# Mutational analysis of an antibody Fv designed against Q58428

The target was the protein with UniProt accession Q58428, or possibly one domain of it.

Target sequence: SGGKDINYIEVNYEIKKGSLFPPGFVDCNENISYNDEVVLIKDDTFLGIGRALMSGFEMKKAKHGALVNIRNVKS

Starting Fv, with the heavy chain (HC) and light chain (LC) each numbered sequentially: VH: QITLKESGPTLVKPTQTLTLTCSFSGFSLSTSGVGVGWIRQPPGKALEWLALIDWDDDKYHTTSLKTRLTISKDTSKNQVVLTMTNMDPVDTATYYCAREYYDFWSGSDAFDIWGQGTTVTVSS VL: ELVLTQPPSVSAAPGQKVTISCSGSSSNIENNYVSWYQQLPGTAPKLLIYENNKRPSGIPDRFSGSKSGTSATLGITGLQTGDEADYYCGTWDTYLRVYVFGGGTELTVL

Computed backbone of the complex, before any changes:
């Protein structure tokens, strides 16, 4: 399917294992659901895999709390 | 110097609405990354976070009391107001307001400056 | 049941070390920053640790914080009688979208 079907999250920095917080967030597929597996990207480059801690719609508005649990980082 | 002070009635009757005002100085709620929260503590018991209002007027309320709590701000007066409806004797507590500081680089927050608290007794 | 669980009390002698635990879940302690608050008898709480392990200005380095998994720990070394207080952990819960405090721990210095 097209790119809109992928559970992507775009970030503004080189990630590490831990949590993604709102300051590092750029954009995402708003159809992501809580607890979905997500793909973290920067400048169209795959960075790693995480688990959503809220919906993609909520991520776009969030100010407080972690958005994603980053589980794996590409070496 | 940053200070916050709680004011309002010290005695309310069951079913009445409690209105508490947090008056602060040394900072402004128009400043990004700053909010004011309310926390209560029943005698001899733990702290309970109640509500928060931030610099963009976003509001958060503890789940169990969401329908009873309203939080608002008047930035020009450096005041935040908490309203709690349908008071009951179990709501007897010391009520604190505290400044929330949000770090835009890390995304962390904490309550860094607290008022001295005001004790509210709910009794017939 | 409390979202964040702390032991109700801990004690140790002056000069000794104590740790205070705070247990939570993936929606709070594991993925969010943990703060610790000190409440001396008859006073308002004071921020002691923020961002898991950072100290505000004026807090001595004998106070430390750490986190592993869903558990956070406050460490206090060189205990003084002035450290007798209640200690609370606090953090944001992303699932509930609220801030939560632990149940508190009463420290007695014997």
């Amino acid at each position: 399917s097209g790119g809109k079907d992928i559970n992507y999250i775009e970030v503004n920095y080189e990630i590490k294992k831990g949590s993604l917080f709102p300051p590092g967030f750029v954009d995402c597929n708003e159809n992501i659901s809580y607890n979905d597996e997500v793909v973290l990207i920067k400048d169209d480059t795959f960075l790693g895999i995480g688990r959503a801690l809220m919906s993609g719609f909520e991520m776009k508005k969030a100010k407080h709390g972690a958005l994603v649990n980053i589980r794996n980082v590409k070496s | 110097q940053i200070t916050l002070k709680e004011s309002g009635p010290t005695l309310v009757k069951p079913t009445q609405t409690l209105t508490l005002t947090c008056s602060f100085s040394g900072f402004s709620l128009s400043t990004s990354g700053v909010g004011v929260g309310w926390i209560r503590q029943p005698p001899g018991k733990a702290l309970e976070w109640l509500a928060l209002i931030d610099w963009d007027d976003d509001k958060y309320h503890t789940t169990s009391l969401k329908t009873r709590l309203t939080i608002s701000k008047d930035t020009s007066k450096n005041q935040v107001v908490l309203t709690m409806t349908n008071m009951d004797p179990v709501d007897t507590a010391t009520y604190y307001c505290a400044r929330e500081y949000y770090d835009f680089w890390s995304g962390s927050d904490a309550f860094d400056i607290w008022g001295q608290g005001t004790t509210v007794t709910v009794s017939s | 049941e409390l979202v964040l669980t702390q032991p109700p009390s801990v004690s140790a002698a002056p000069g000794q070390k104590v740790t205070i635990s705070c247990s939570g879940s993936s929606s709070n302690i594991e993925n969010n920053y943990v703060s610790w608050y000190q409440q001396l008898p008859g006073t308002a709480p004071k921020l002691l640790i923020y961002e898991n392990n950072k100290r505000p200005s004026g807090i001595p380095d004998r106070f430390s914080g750490s986190k592993s998994g869903t558990s956070a720990t406050l460490g206090i070394t060189g205990l003084q009688t002035g450290d007798e207080a209640d200690y609370y952990c606090g953090t944001w819960d992303t699932y509930l979208r609220v801030y939560v405090f632990g149940g508190g721990t009463e420290l007695t210095v014997l």

All structures and outcomes here were computed, and none was measured in an assay.

## 1. HC position 104

Mutation of HC phenylalanine 104 to tryptophan weakened predicted binding relative to the starting design. In CDR-H3, Phe104 had only grazed target Pro23, whereas the larger indole packed against it. Elsewhere, HC Asp54 met target His64 but lost its salt bridge to target Lys63, and HC Trp55 and Tyr102 no longer packed on that lysine. The extra bulk may have improved a local contact at the expense of its neighbors. The starting design remained the incumbent.

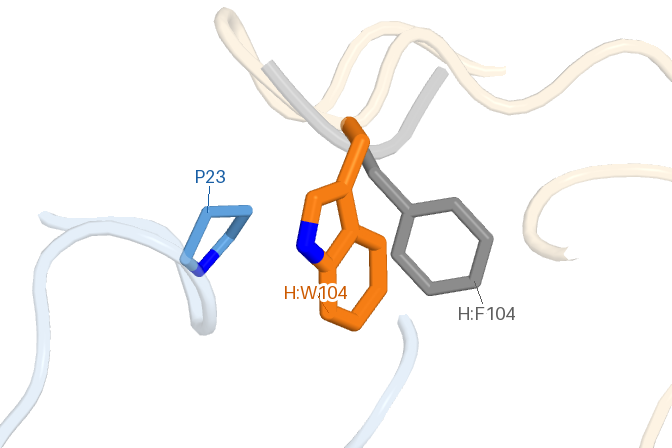
HC phenylalanine 104 (gray) to tryptophan (orange), with target Pro23 in blue. Dashes in these pictures mark polar contacts in a single prediction; a bond that most other predictions lack is treated as absent in the text.

## 2. LC positions 94 and 97

Changing LC threonine 94 to serine and LC arginine 97 to glutamine produced much tighter predicted binding. Both lie in CDR-L3. Ser94 kept the hydrogen bond to the backbone of target Ala66 but, lacking threonine's methyl group, no longer packed on target Leu53. Gln97 exchanged arginine's packing and salt bridge with target Glu58 for a hydrogen bond to the backbone of target His64.

HC Tyr102 also bonded to the backbone of target Gly65, HC Trp105 reached target Pro23, and contacts around target Lys63 were rearranged. A closer fit along the target backbone may explain the gain, although the comparison did not separate the mutations. Both were carried forward.

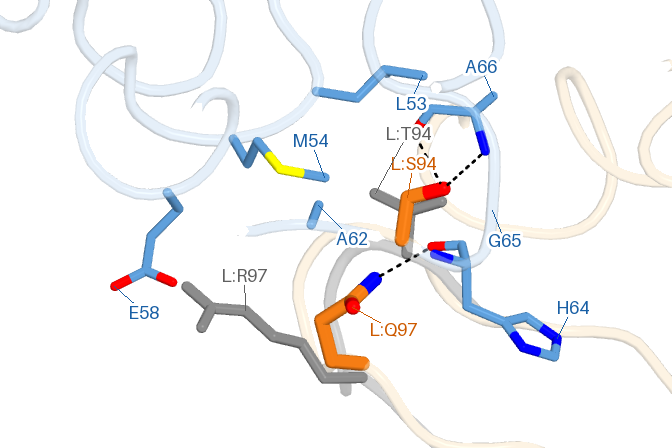
LC threonine 94 to serine and arginine 97 to glutamine, near target Leu53, Glu58, His64 and Ala66.

## 3. LC position 94

With LC serine 94 changed to phenylalanine, predicted affinity worsened sharply. The ring lay against target Leu53, but the hydrogen bond to the target Ala66 backbone disappeared. So did the bonds from HC Tyr102 to target Gly65 and from LC Asn31 to target Ser19, and renewed HC contacts with target Lys63 did not compensate. The position appeared to suit a small hydroxyl side chain that lets the loop approach the target backbone. Ser94 was retained.

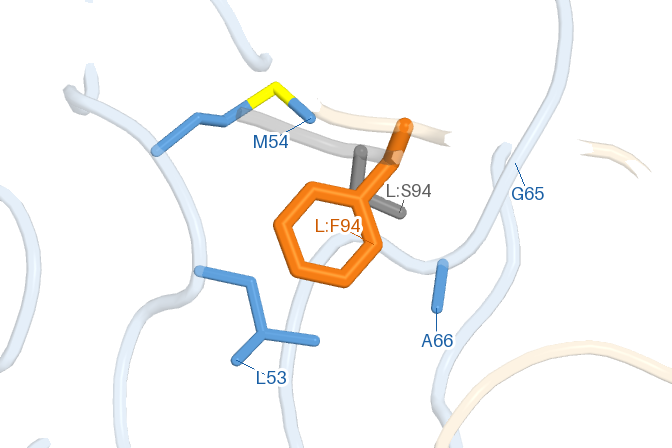
LC serine 94 to phenylalanine, with target Leu53, Met54, Gly65 and Ala66.

## 4. LC positions 96 and 97

Relative to the incumbent, a variant combining LC leucine 96 to lysine with LC glutamine 97 to arginine was predicted to bind about the same. Neither residue at position 96 made a lasting contact with the target. Arg97 kept glutamine's bond to the target His64 backbone and added packing on target Met54. Tolerance of the restored arginine suggested that Ser94 had mattered more in variant 2, though the accompanying lysine left this uncertain. Neither mutation was kept.

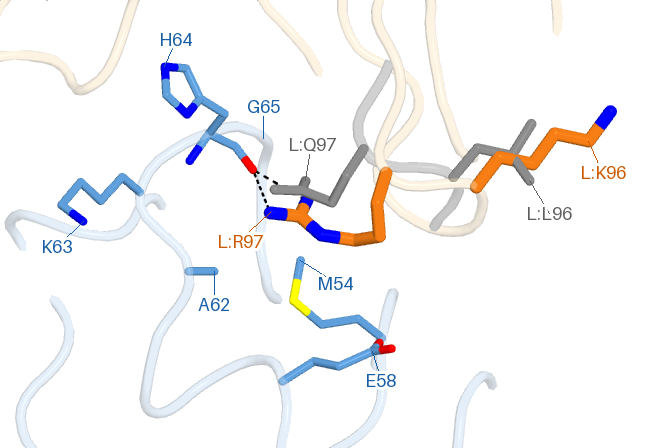
LC leucine 96 to lysine and glutamine 97 to arginine, near target Met54, Glu58 and His64.

## 5. LC positions 51, 96 and 98

Three LC mutations, glutamate 51 to aspartate, leucine 96 to lysine and valine 98 to alanine, left predicted binding essentially unchanged. Position 51 in CDR-L2 and the two CDR-L3 positions did not consistently touch the target before or after. HC Phe104 gained packing on target Pro22, and LC Glu30 paired with target Arg71. Against this, HC Asp56 and Asp58 lost contacts with target Lys63, as did LC Trp92 with target Gly65. These shifts may have cancelled out, and the incumbent stood.

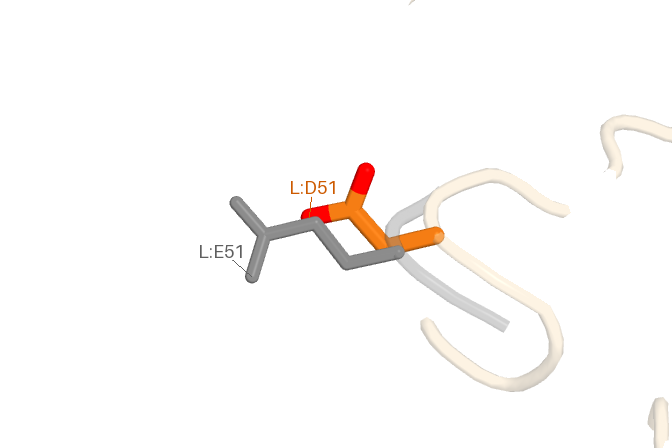
LC glutamate 51 to aspartate, with no target residue near enough to be drawn.

## 6. LC positions 51 and 98

Changing LC glutamate 51 to aspartate and LC valine 98 to alanine, with Leu96 left in place, produced tighter predicted binding. Again neither site engaged the target, but HC Phe104 gained packing on target Pro22, as did LC Asn31 on target Ser19. The shorter side chains may have acted indirectly, by changing how the loops settled. Comparison with variant 5 suggested that LC Lys96 had offset the benefit in this background. Both mutations were carried forward, their separate contributions unresolved.

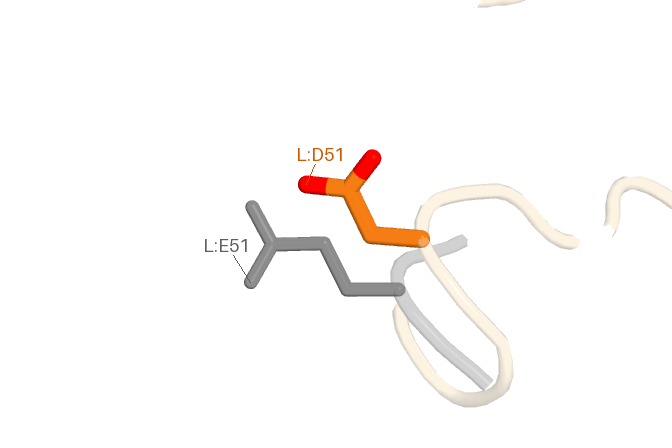
LC glutamate 51 to aspartate, too far from the target for any of its residues to appear.

## 7. LC position 95

With LC tyrosine 95 changed to leucine, predicted affinity was maintained. Both side chains packed from CDR-L3 onto target Tyr34, suggesting that this contact needed a nonpolar surface more than a ring or hydroxyl. HC Trp105 reached target Gly24, while some HC contacts with target Lys63 and Pro22 lapsed. The incumbent kept Tyr95.

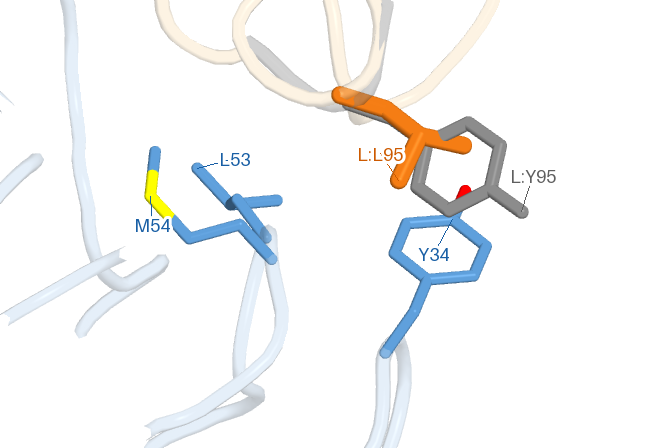
LC tyrosine 95 to leucine, with target Tyr34, Leu53 and Met54.

## 8. HC positions 34 and 55, LC position 97

A variant carrying HC valine 34 to methionine, HC tryptophan 55 to tyrosine and LC glutamine 97 to arginine was expected to bind much like the incumbent. The HC sites, in CDR-H1 and CDR-H2, had no persistent target contact in either form. LC Arg97 gave up glutamine's bond to the target His64 backbone and recovered the original packing and salt bridge with target Glu58. HC Tyr60 and LC Trp92 also lost contacts with target His64. The salt bridge thus came with no net advantage in this combination, and none of the mutations was kept.

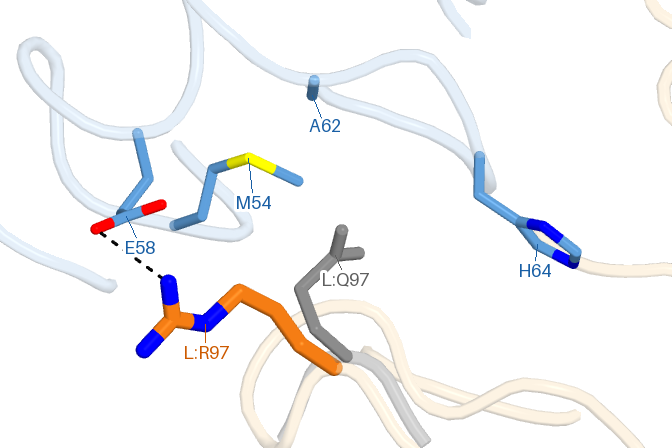
LC glutamine 97 to arginine, with target Met54, Glu58, Ala62 and His64.

## 9. HC position 55

Mutation of HC tryptophan 55 to tyrosine alone left computed binding level with the incumbent. Trp55 had packed on target Lys63 in the starting design, but neither ring held a contact in this background, which may explain the tolerance. HC Phe104 lost its packing on target Pro22 and Pro23, and HC Asp109 its hydrogen bond to target His64, at no evident cost. Trp55 stayed.

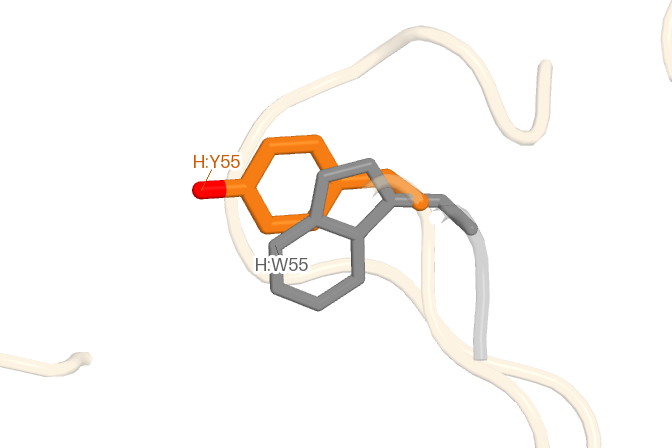
HC tryptophan 55 to tyrosine, with no target residue within drawing distance.

## 10. HC position 104

Changing HC phenylalanine 104 to tyrosine produced little difference in modelled binding. Both rings covered target Pro22 and Pro23, consistent with the favorable packing of aromatic faces against proline. The added hydroxyl found no hydrogen-bond partner on the target, and the only new contact was between LC Ser94 and target Leu53. The mutation was not adopted.

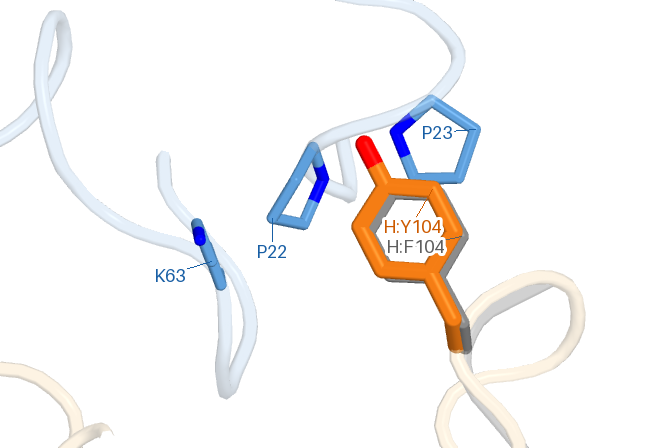
HC phenylalanine 104 to tyrosine, with target Pro22, Pro23 and Lys63.

## 11. HC positions 34 and 104

With HC valine 34 changed to methionine and HC phenylalanine 104 to tyrosine, predicted affinity improved slightly. Met34, like valine, made no stable contact with the target, and Tyr104 rested on target Pro22 and Pro23 as phenylalanine had. The contacts did not explain the small gain. This variant became the incumbent.

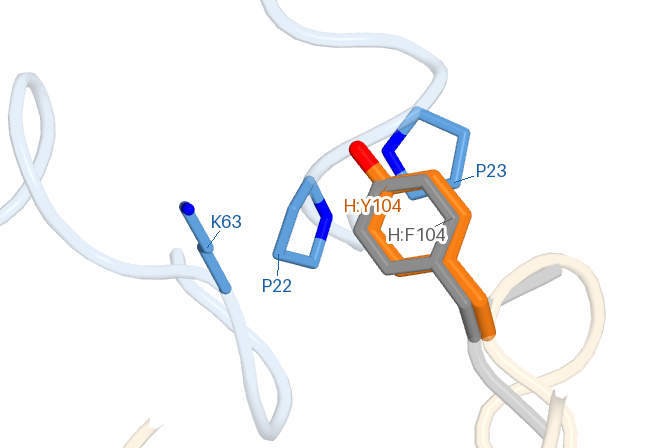
HC phenylalanine 104 to tyrosine, beside target Pro22, Pro23 and Lys63.

## 12. HC position 104

Relative to the new incumbent, the reversion of HC tyrosine 104 to phenylalanine was predicted to bind about equally well. Packing on target Pro22 and Pro23 persisted. Together with variant 10, this indicated that the two rings were nearly interchangeable, whether HC position 34 held valine or methionine. Tyr104 was retained.

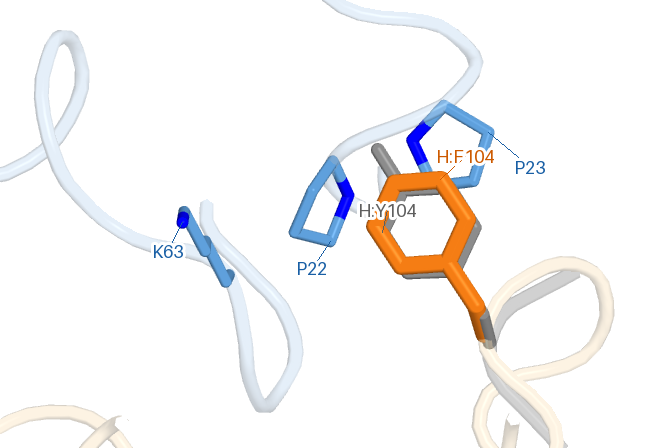
HC tyrosine 104 to phenylalanine, with target Pro22, Pro23 and Lys63.

## 13. LC position 92

Mutation of LC tryptophan 92 to serine greatly weakened predicted binding. In CDR-L3, Trp92 had packed on target His64 and Gly65 and formed a hydrogen bond to the His64 backbone, and serine preserved none of this. HC Tyr102 also moved its backbone hydrogen bond from target Gly65 to Lys63. Glycine leaves the main chain exposed, and the broad indole probably covered a surface that serine was too short to reach. Trp92 was kept.

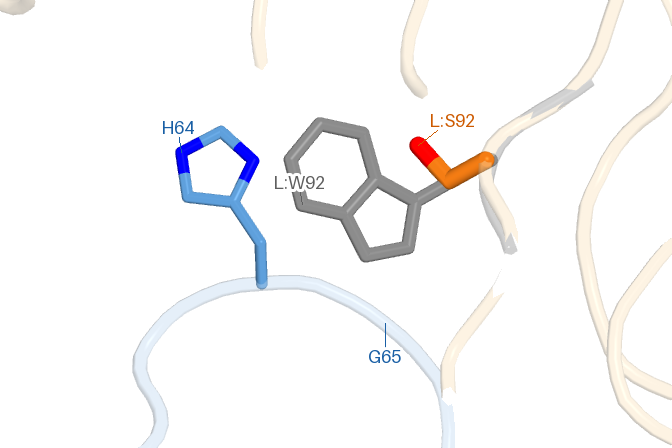
LC tryptophan 92 to serine, with target His64 and Gly65.

## 14. HC positions 30 and 104, LC position 96

Changing HC serine 30 to threonine, HC tyrosine 104 to phenylalanine and LC leucine 96 to lysine produced essentially unaltered predicted binding. HC position 30, in CDR-H1, and LC position 96 lacked regular target contacts before and after, while HC Phe104 preserved the packing on target Pro22 and Pro23. The incumbent stood.

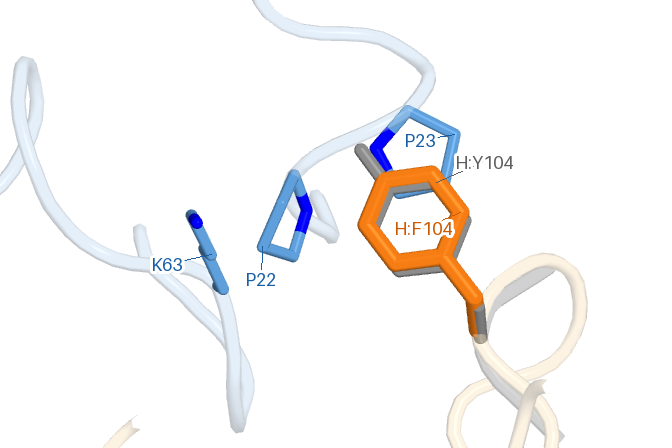
HC tyrosine 104 to phenylalanine, alongside target Pro22, Pro23 and Lys63.

## Final design and target preferences

Variant 11 was the best design overall and was predicted to bind far better than the starting Fv. It carried HC Met34 and Tyr104 with LC Asp51, Ser94, Gln97 and Ala98.

Final sequence: VH: QITLKESGPTLVKPTQTLTLTCSFSGFSLSTSGMGVGWIRQPPGKALEWLALIDWDDDKYHTTSLKTRLTISKDTSKNQVVLTMTNMDPVDTATYYCAREYYDYWSGSDAFDIWGQGTTVTVSS VL: ELVLTQPPSVSAAPGQKVTISCSGSSSNIENNYVSWYQQLPGTAPKLLIYDNNKRPSGIPDRFSGSKSGTSATLGITGLQTGDEADYYCGTWDSYLQAYVFGGGTELTVL

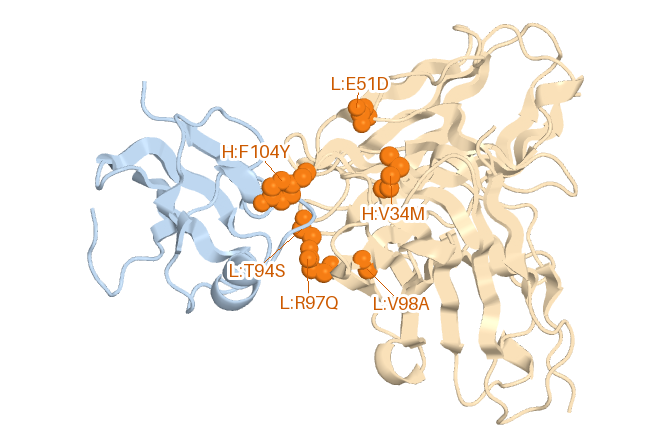
The final complex, with the target pale blue, the binder pale orange and the side chains that differ from the start as orange spheres.

The predictions favored a close fit to the target loop from Lys63 to Ala66, much of it through backbone hydrogen bonds. The clearest preferences were for a broad tryptophan at LC position 92 and a small, polar serine at LC position 94. LC Asn32 and Gln97 and HC Asp58, Tyr60, Tyr102 and Asp109 also engaged this loop, and LC Asn31 bonded to target Ser19. Of these, only position 97 was varied, and it accepted glutamine or arginine.

Beyond that loop, the predictions favored phenylalanine or tyrosine at HC position 104 against target Pro22 and Pro23, and allowed tyrosine or leucine at LC position 95 against target Tyr34. They also favored the shorter LC Asp51 and Ala98 as a pair, despite the lack of direct contact. They disfavored shrinking LC Trp92 to serine, placing a bulky ring at LC position 94 and enlarging HC position 104 to tryptophan.